Client: The target is immunity protein Imm1 of a predicted polymorphic toxin system from Micromonospora, possibly one domain of it: MTYRIIWTGNNRVVSSVAEVDAALDEAATASVASLPVVVTVLPAGSEHLSPFDDDFPDSLEVGIGHPDRGFVRWMGDGGGYGYEPGLSPGPDGLRFDYGGQPVFPEPDELRVTPVATLQAVRDFISTGTRPAHLLWRTPMDAH

The starting nanobody, numbered sequentially along its chain, is: QVQLQESGGGLVQAGGSLRLSCAASGNTFGIAFMGWYRQAPGKEREFVAAILINGFALYADSVKGRFTISRDNAKNTVYLQMNSLKPEDTAVYYCASDRNGYWGQGTQVTVSS

The predicted pose of the binder on its target:
Amino acid sequence: MTYRIIWTGNNRVVSSVAEVDAALDEAATASVASLPVVVTVLPAGSEHLSPFDDDFPDSLEVGIGHPDRGFVRWMGDGGGYGYEPGLSPGPDGLRFDYGGQPVFPEPDELRVTPVATLQAVRDFISTGTRPAHLLWRTPMDAH
Amino acid sequence: QVQLQESGGGLVQAGGSLRLSCAASGNTFGIAFMGWYRQAPGKEREFVAAILINGFALYADSVKGRFTISRDNAKNTVYLQMNSLKPEDTAVYYCASDRNGYWGQGTQVTVSS
Repeated sequence: MTYRIIWTGNNRVVSSVAEVDAALDEAATASVASLPVVVTVLPAGSEHLSPFDDDFPDSLEVGIGHPDRGFVRWMGDGGGYGYEPGLSPGPDGLRFDYGGQPVFPEPDELRVTPVATLQAVRDFISTGTRPAHLLWRTPMDAH
Repeated sequence: QVQLQESGGGLVQAGGSLRLSCAASGNTFGIAFMGWYRQAPGKEREFVAAILINGFALYADSVKGRFTISRDNAKNTVYLQMNSLKPEDTAVYYCASDRNGYWGQGTQVTVSS
């Protein structure tokens, strides 16, 4: 199955773990100055589908390029942020580049190491399912 | 909670152009996709276009090549440039975000032959 790896100014089609690793390494090193980056991973061939409808394919968003912390957001059924249970909440104010926009994940969204973040992408492109090596928190309620 | 406000609809002759805008306000953190549906009377709503915060665009086959979606992230606003309009494009156009349940009240586009 082929996927798109998308980050600021870039759109890369991948079909193997080796191609995924190369794209993520490029994203982590080629962003604006030394800023970590948000990368979107979605199935190729979904370019005519509505992302607002229930039949849109599952996708993953990850924060990469920071030496100590990343994040993994599930964009499919159930949603949520992945976390490693032994890892404390991350620092407040940690900045990622998301399409040229600064974003600041909450500390408990930063409970993933860089290694586990990269593994989440590899697992997703291999299985098409929410990565099983992480535990998951649901998105915060609107209340 | 997210509020979406559309503008820019109107009456135009076939072959003409319109530009729609949609501004998002409220708790907009984490919105990845914004875009547009349309619905003509007596028909099901139809996906038109969407754009990811990093600029990746999706288009329904029926509008590809004629419509262009763009996004100003600093303003949380998306735009739909509609060129070469046809009577078949007549509909109410609704803005949507990737947070389910959020869409605007719509703006009417009418294309006369």

Where does it sit?

Consultant: It covers the target's loop from E47 to F56 and nearby strands bearing I6, T40 and Y98, mainly using CDR2 and framework residues. All structures and binding outcomes here are computed predictions, not measurements.

Client: The first step is L52P with L58Y, in CDR2. L52 rests on target I6 and T40, and L58 on target E47, P51 and F56.

Consultant: The pair scores below the starting design, with no reliable pose. Proline may distort CDR2, though either change could be responsible.

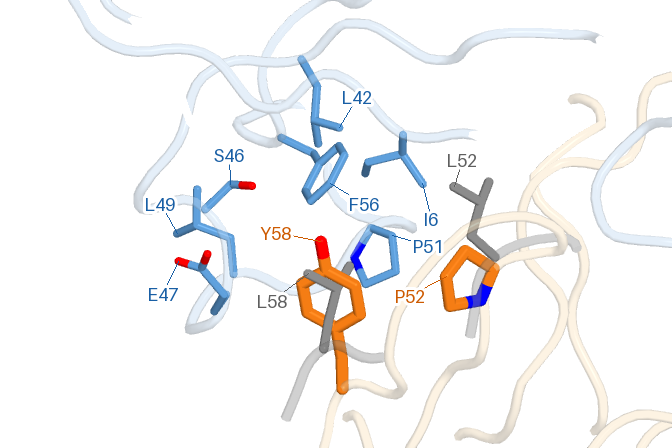
L58Y and L52P near target I6, E47, P51 and F56, with old side chains gray, new ones orange and target residues blue. Only one of the repeated predictions is pictured each time, with dashes for its possible hydrogen bonds; the text follows the consensus of the predictions, so the two can differ.

Client: What about F33M with F56H? F33, in CDR1, covers target P51, F52 and F56; the binder's F56, in CDR2, meets target R4, I6 and N11.

Consultant: Predicted binding diminishes sharply, and the placement becomes uncertain. Losing these broad hydrophobic rings probably weakens packing.

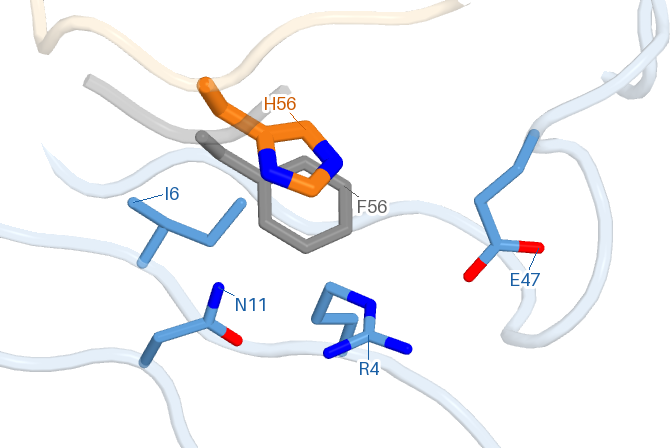
F56H beside target R4, I6, N11 and E47.

Client: Suppose F56H comes with L52T instead? Both original residues touch target I6.

Consultant: That is computed to be strongly unfavorable, leaving no dependable pose. Smaller, more polar side chains may cover I6 poorly.

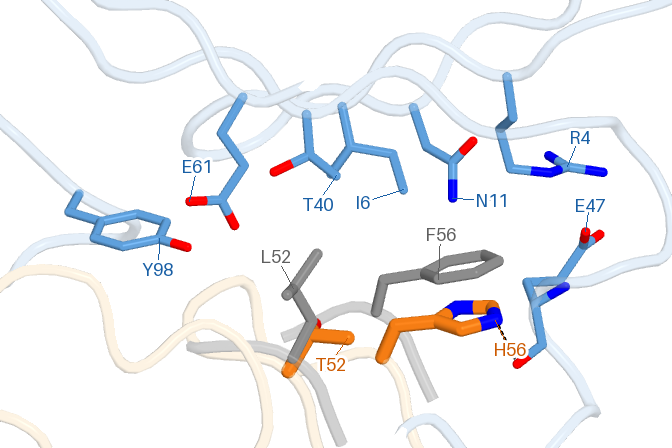
F56H and L52T around target R4, I6, N11 and T40.

Client: And L58S with D98F? L58 lies against target E47, P51 and F56, while D98, in CDR3, grazes target F52.

Consultant: They score far below the start, without a settled pose. Serine may leave a hydrophobic patch bare, but the added phenylalanine could also interfere.

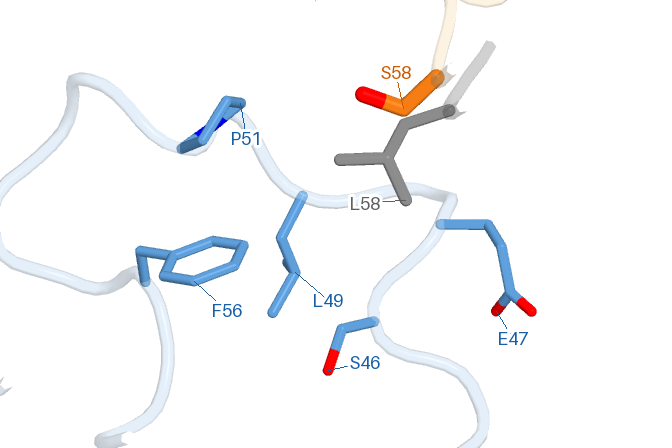
L58S near target E47, P51 and F56.

Client: A50G alone? This CDR2 alanine sits against target P51 and F52.

Consultant: It is predicted to be very harmful, and no convincing pose emerges. The methyl group likely fills a snug space, and glycine may also loosen the strand.

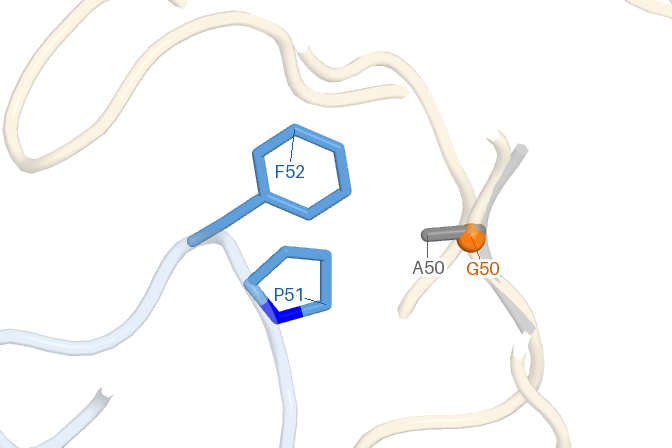
A50G beside target P51 and F52.

Client: How about L52F with A57P in CDR2? L52 contacts target I6 and T40; A57 has no lasting contact.

Consultant: Together they are predicted to be harmless, but no gain, so the start remains the working design. The new ring only brushes target L42 and F56, and proline makes no steady contact. Binder F33 loses target F56, and binder F47 loses target H48. Some rearrangement seems tolerable.

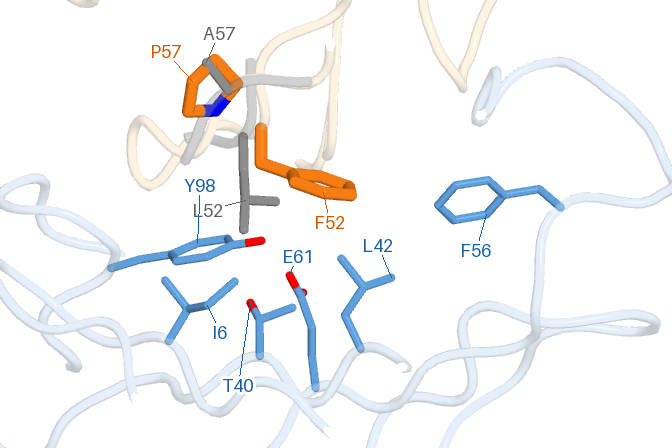
L52F and A57P near target I6, T40, L42 and F56.

Client: F29L with G35S, in CDR1? F29 has no steady contact, and G35 lightly touches target F52.

Consultant: The model puts them far below the working design and cannot place the binder confidently. I suspect serine crowds target F52, though this step cannot separate the changes.

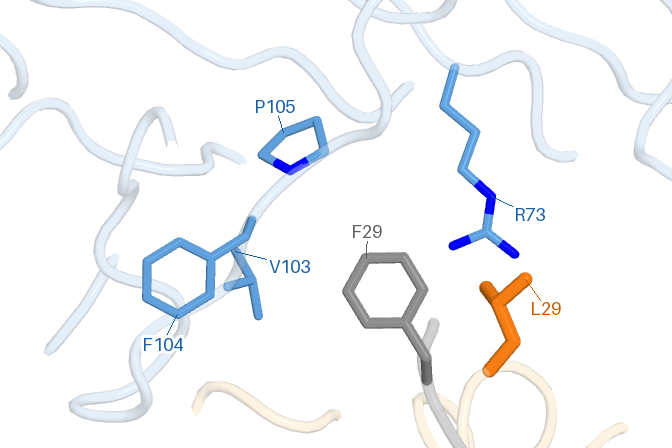
F29L, overlaid on the earlier pose, near target R73, V103, F104 and P105.

Client: What if F29G accompanies G30S? In CDR1, F29 holds nothing steadily, and G30 skims target R73.

Consultant: Predicted binding is about level, so neither is kept. S30 makes a backbone hydrogen bond to target R73, while binder L58 loses target F56. The ring at 29 appears dispensable.

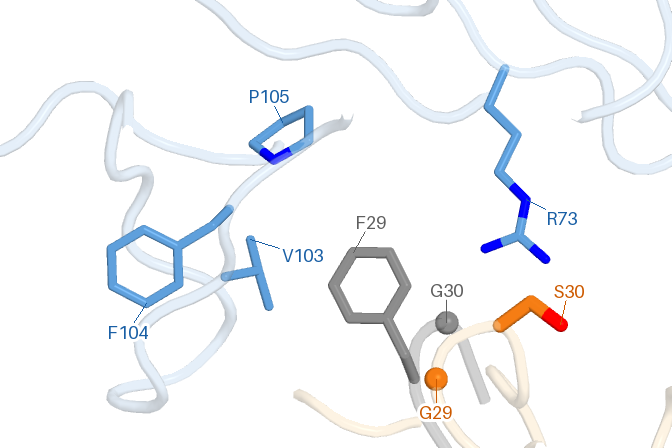
G30S and F29G near target R73, V103, F104 and P105.

Client: I53T with N100S? I53, in CDR2, leans on target Y98; N100, in CDR3, lacks a steady partner.

Consultant: The pair is computed to be neutral and is set aside. S100 stays unengaged, and T53 still meets target Y98, perhaps because threonine shares isoleucine's branched shape.

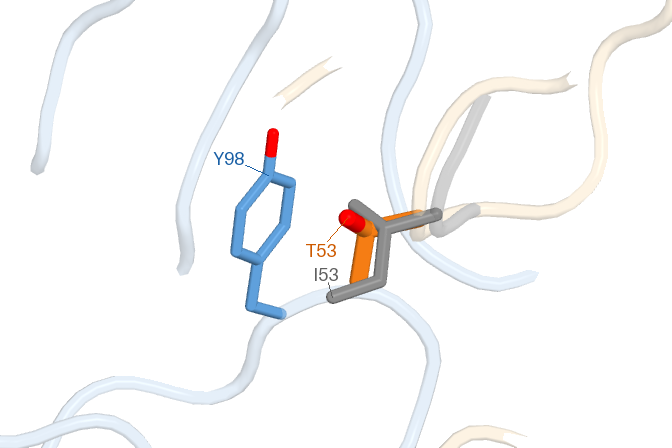
I53T beside target Y98.

Client: F29S with A96I? F29 is still without a partner, and A96, in CDR3, touches target F52.

Consultant: This scores above the start and becomes the working design. S29 makes no steady contact, while I96 keeps target F52, possibly covering its ring more fully. Binder F33, F47 and L58 lose target F56, H48 and P51 respectively, so the contacts don't clearly explain the gain, and neither change can take sole credit.

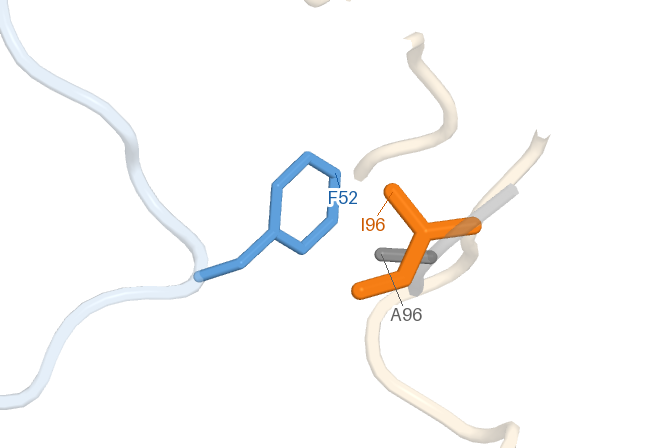
A96I beside target F52.

Client: G35D by itself, where the CDR1 glycine just reaches target F52?

Consultant: That is predicted to diminish binding greatly, with no trustworthy pose. Together with the G35S step, it suggests there is little room for a side chain; burying a charge would add to the cost.

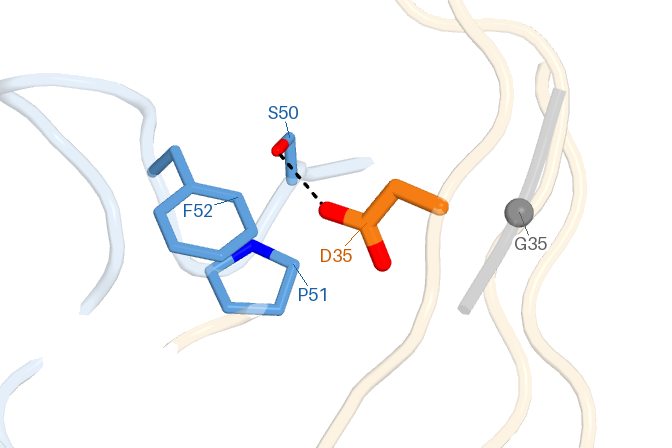
G35D near target S50, P51 and F52.

Client: N27T with I53V? N27, in CDR1, has no regular contact, and I53 rests on target Y98.

Consultant: They score level with the working design and are not adopted. T27 remains free, and V53 touches target Y98 and Q101. Binder L58 regains target P51 as binder N54 loses target Y98. A smaller branched residue again seems sufficient at 53.

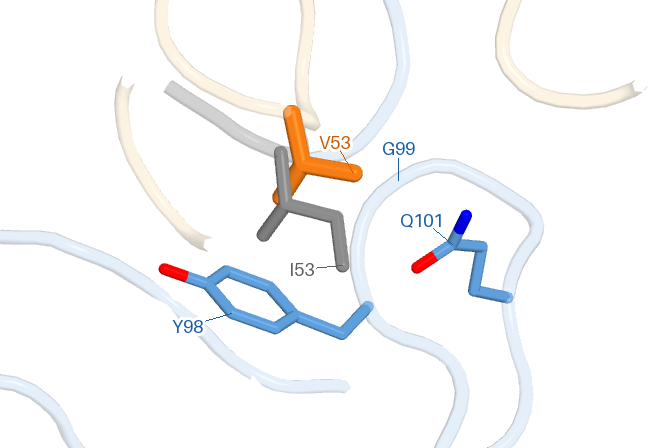
I53V near target Y98, G99 and Q101.

Client: L58F with S97T? L58 now contacts target E47 and F56; S97, in CDR3, grazes target F52.

Consultant: The combination is predicted to boost binding, and both are carried forward. F58 spans target S46, E47, P51 and F56, while T97 still only grazes target F52. Binder N54 picks up target I6 and W7, although binder F56 loses target L42 and binder D98 eases off target F52. The broader ring plausibly fits this loop better, but it isn't tested alone.

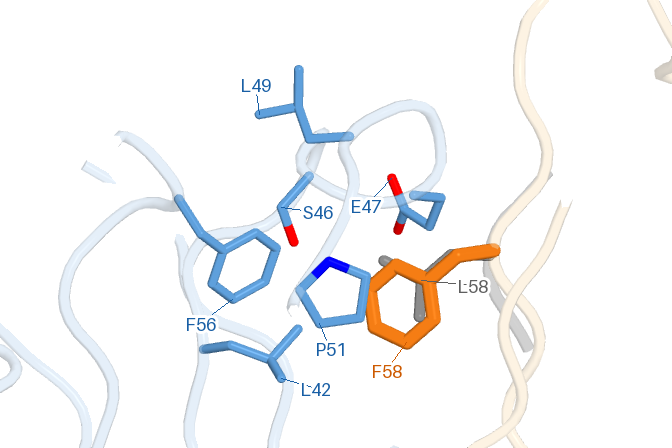
L58F among target S46, E47, P51 and F56.

Client: N54E, where the CDR2 asparagine lies against target I6 and W7?

Consultant: It is computed to be favorable and joins the working design. E54 reaches target I6, W7, T8 and Y98, hydrogen bonds to target T40, and forms a backbone-to-backbone hydrogen bond with target G9. Binder F58 loses target P51. Glutamate's extra length probably lets it pack along the strand while reaching a polar partner.

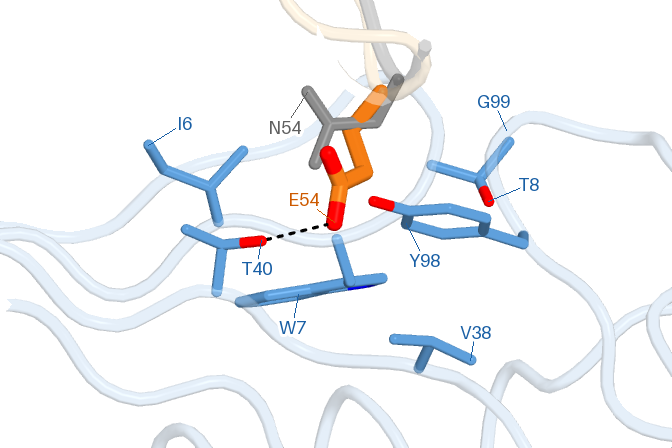
N54E among target I6, W7, T8, T40 and Y98.

Client: M34V in CDR1 with D98N in CDR3? Both original residues only brush target F52.

Consultant: These are predicted to be harmful and are dropped. Both replacements still brush target F52, and binder F58 regains target P51. However, binder A50 loses target F52, and binder E54 comes close to the like-charged target E61. Looser packing and repulsion could both contribute.

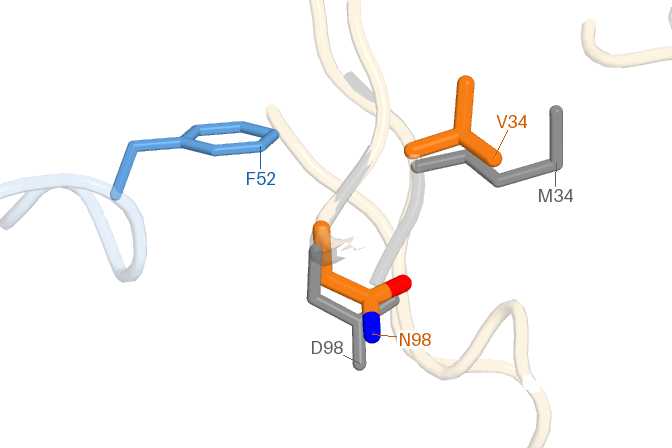
M34V and D98N near target F52.

Client: G30S with G35D, in CDR1? G30 now skims target Y98 and V103, and G35 target F52.

Consultant: They score far below the working design, with no credible pose. G35D is the likely cause, since it is very unfavorable alone and G30S was tolerated alongside F29G.

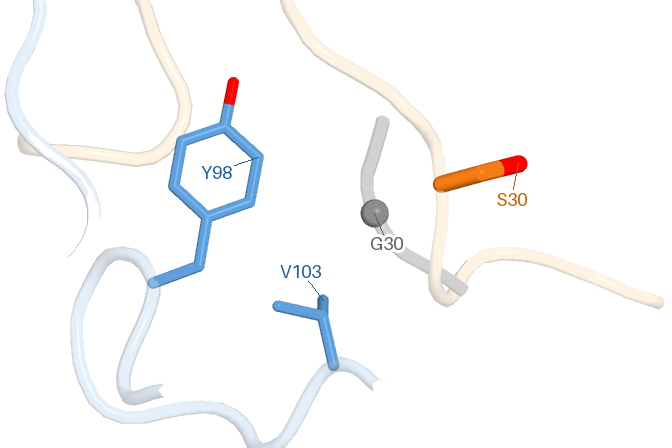
G30S, overlaid on the earlier pose, near target Y98 and V103.

Client: Which design comes out best?

Consultant: The one carrying F29S, N54E, L58F, A96I and S97T. It scores far above the start, with a confidently predicted interface: QVQLQESGGGLVQAGGSLRLSCAASGNTSGIAFMGWYRQAPGKEREFVAAILIEGFAFYADSVKGRFTISRDNAKNTVYLQMNSLKPEDTAVYYCITDRNGYWGQGTQVTVSS

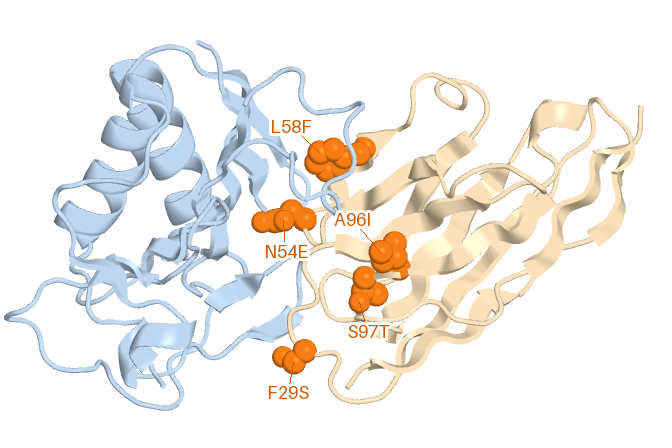
The final complex, with the target pale blue, the binder pale orange and side chains that differ from the start as orange spheres.

Client: So what does this target want from a binder?

Consultant: The predictions favor hydrophobic packing around target P51 and F52, from binder F33, F47, A50 and I96, with glycine at 35 apparently leaving room. On the strands, they favor bulky nonpolar residues at binder 52 and 56 and glutamate at 54. Phenylalanine appears to suit binder 58, while 53 accepts isoleucine, valine or threonine.

Binder Y37, Y59 and N73, never varied, supply hydrogen bonds: Y37 to target S50 and D53, and the others to the backbones of target E47 and G99 respectively.

Avoid glycine at binder 50 and aspartate at 35. On evidence from paired changes only, be wary of serine at 35, smaller or more polar residues at 33, 52, 56 and 58, proline at 52, and anything pushing binder E54 toward target E61.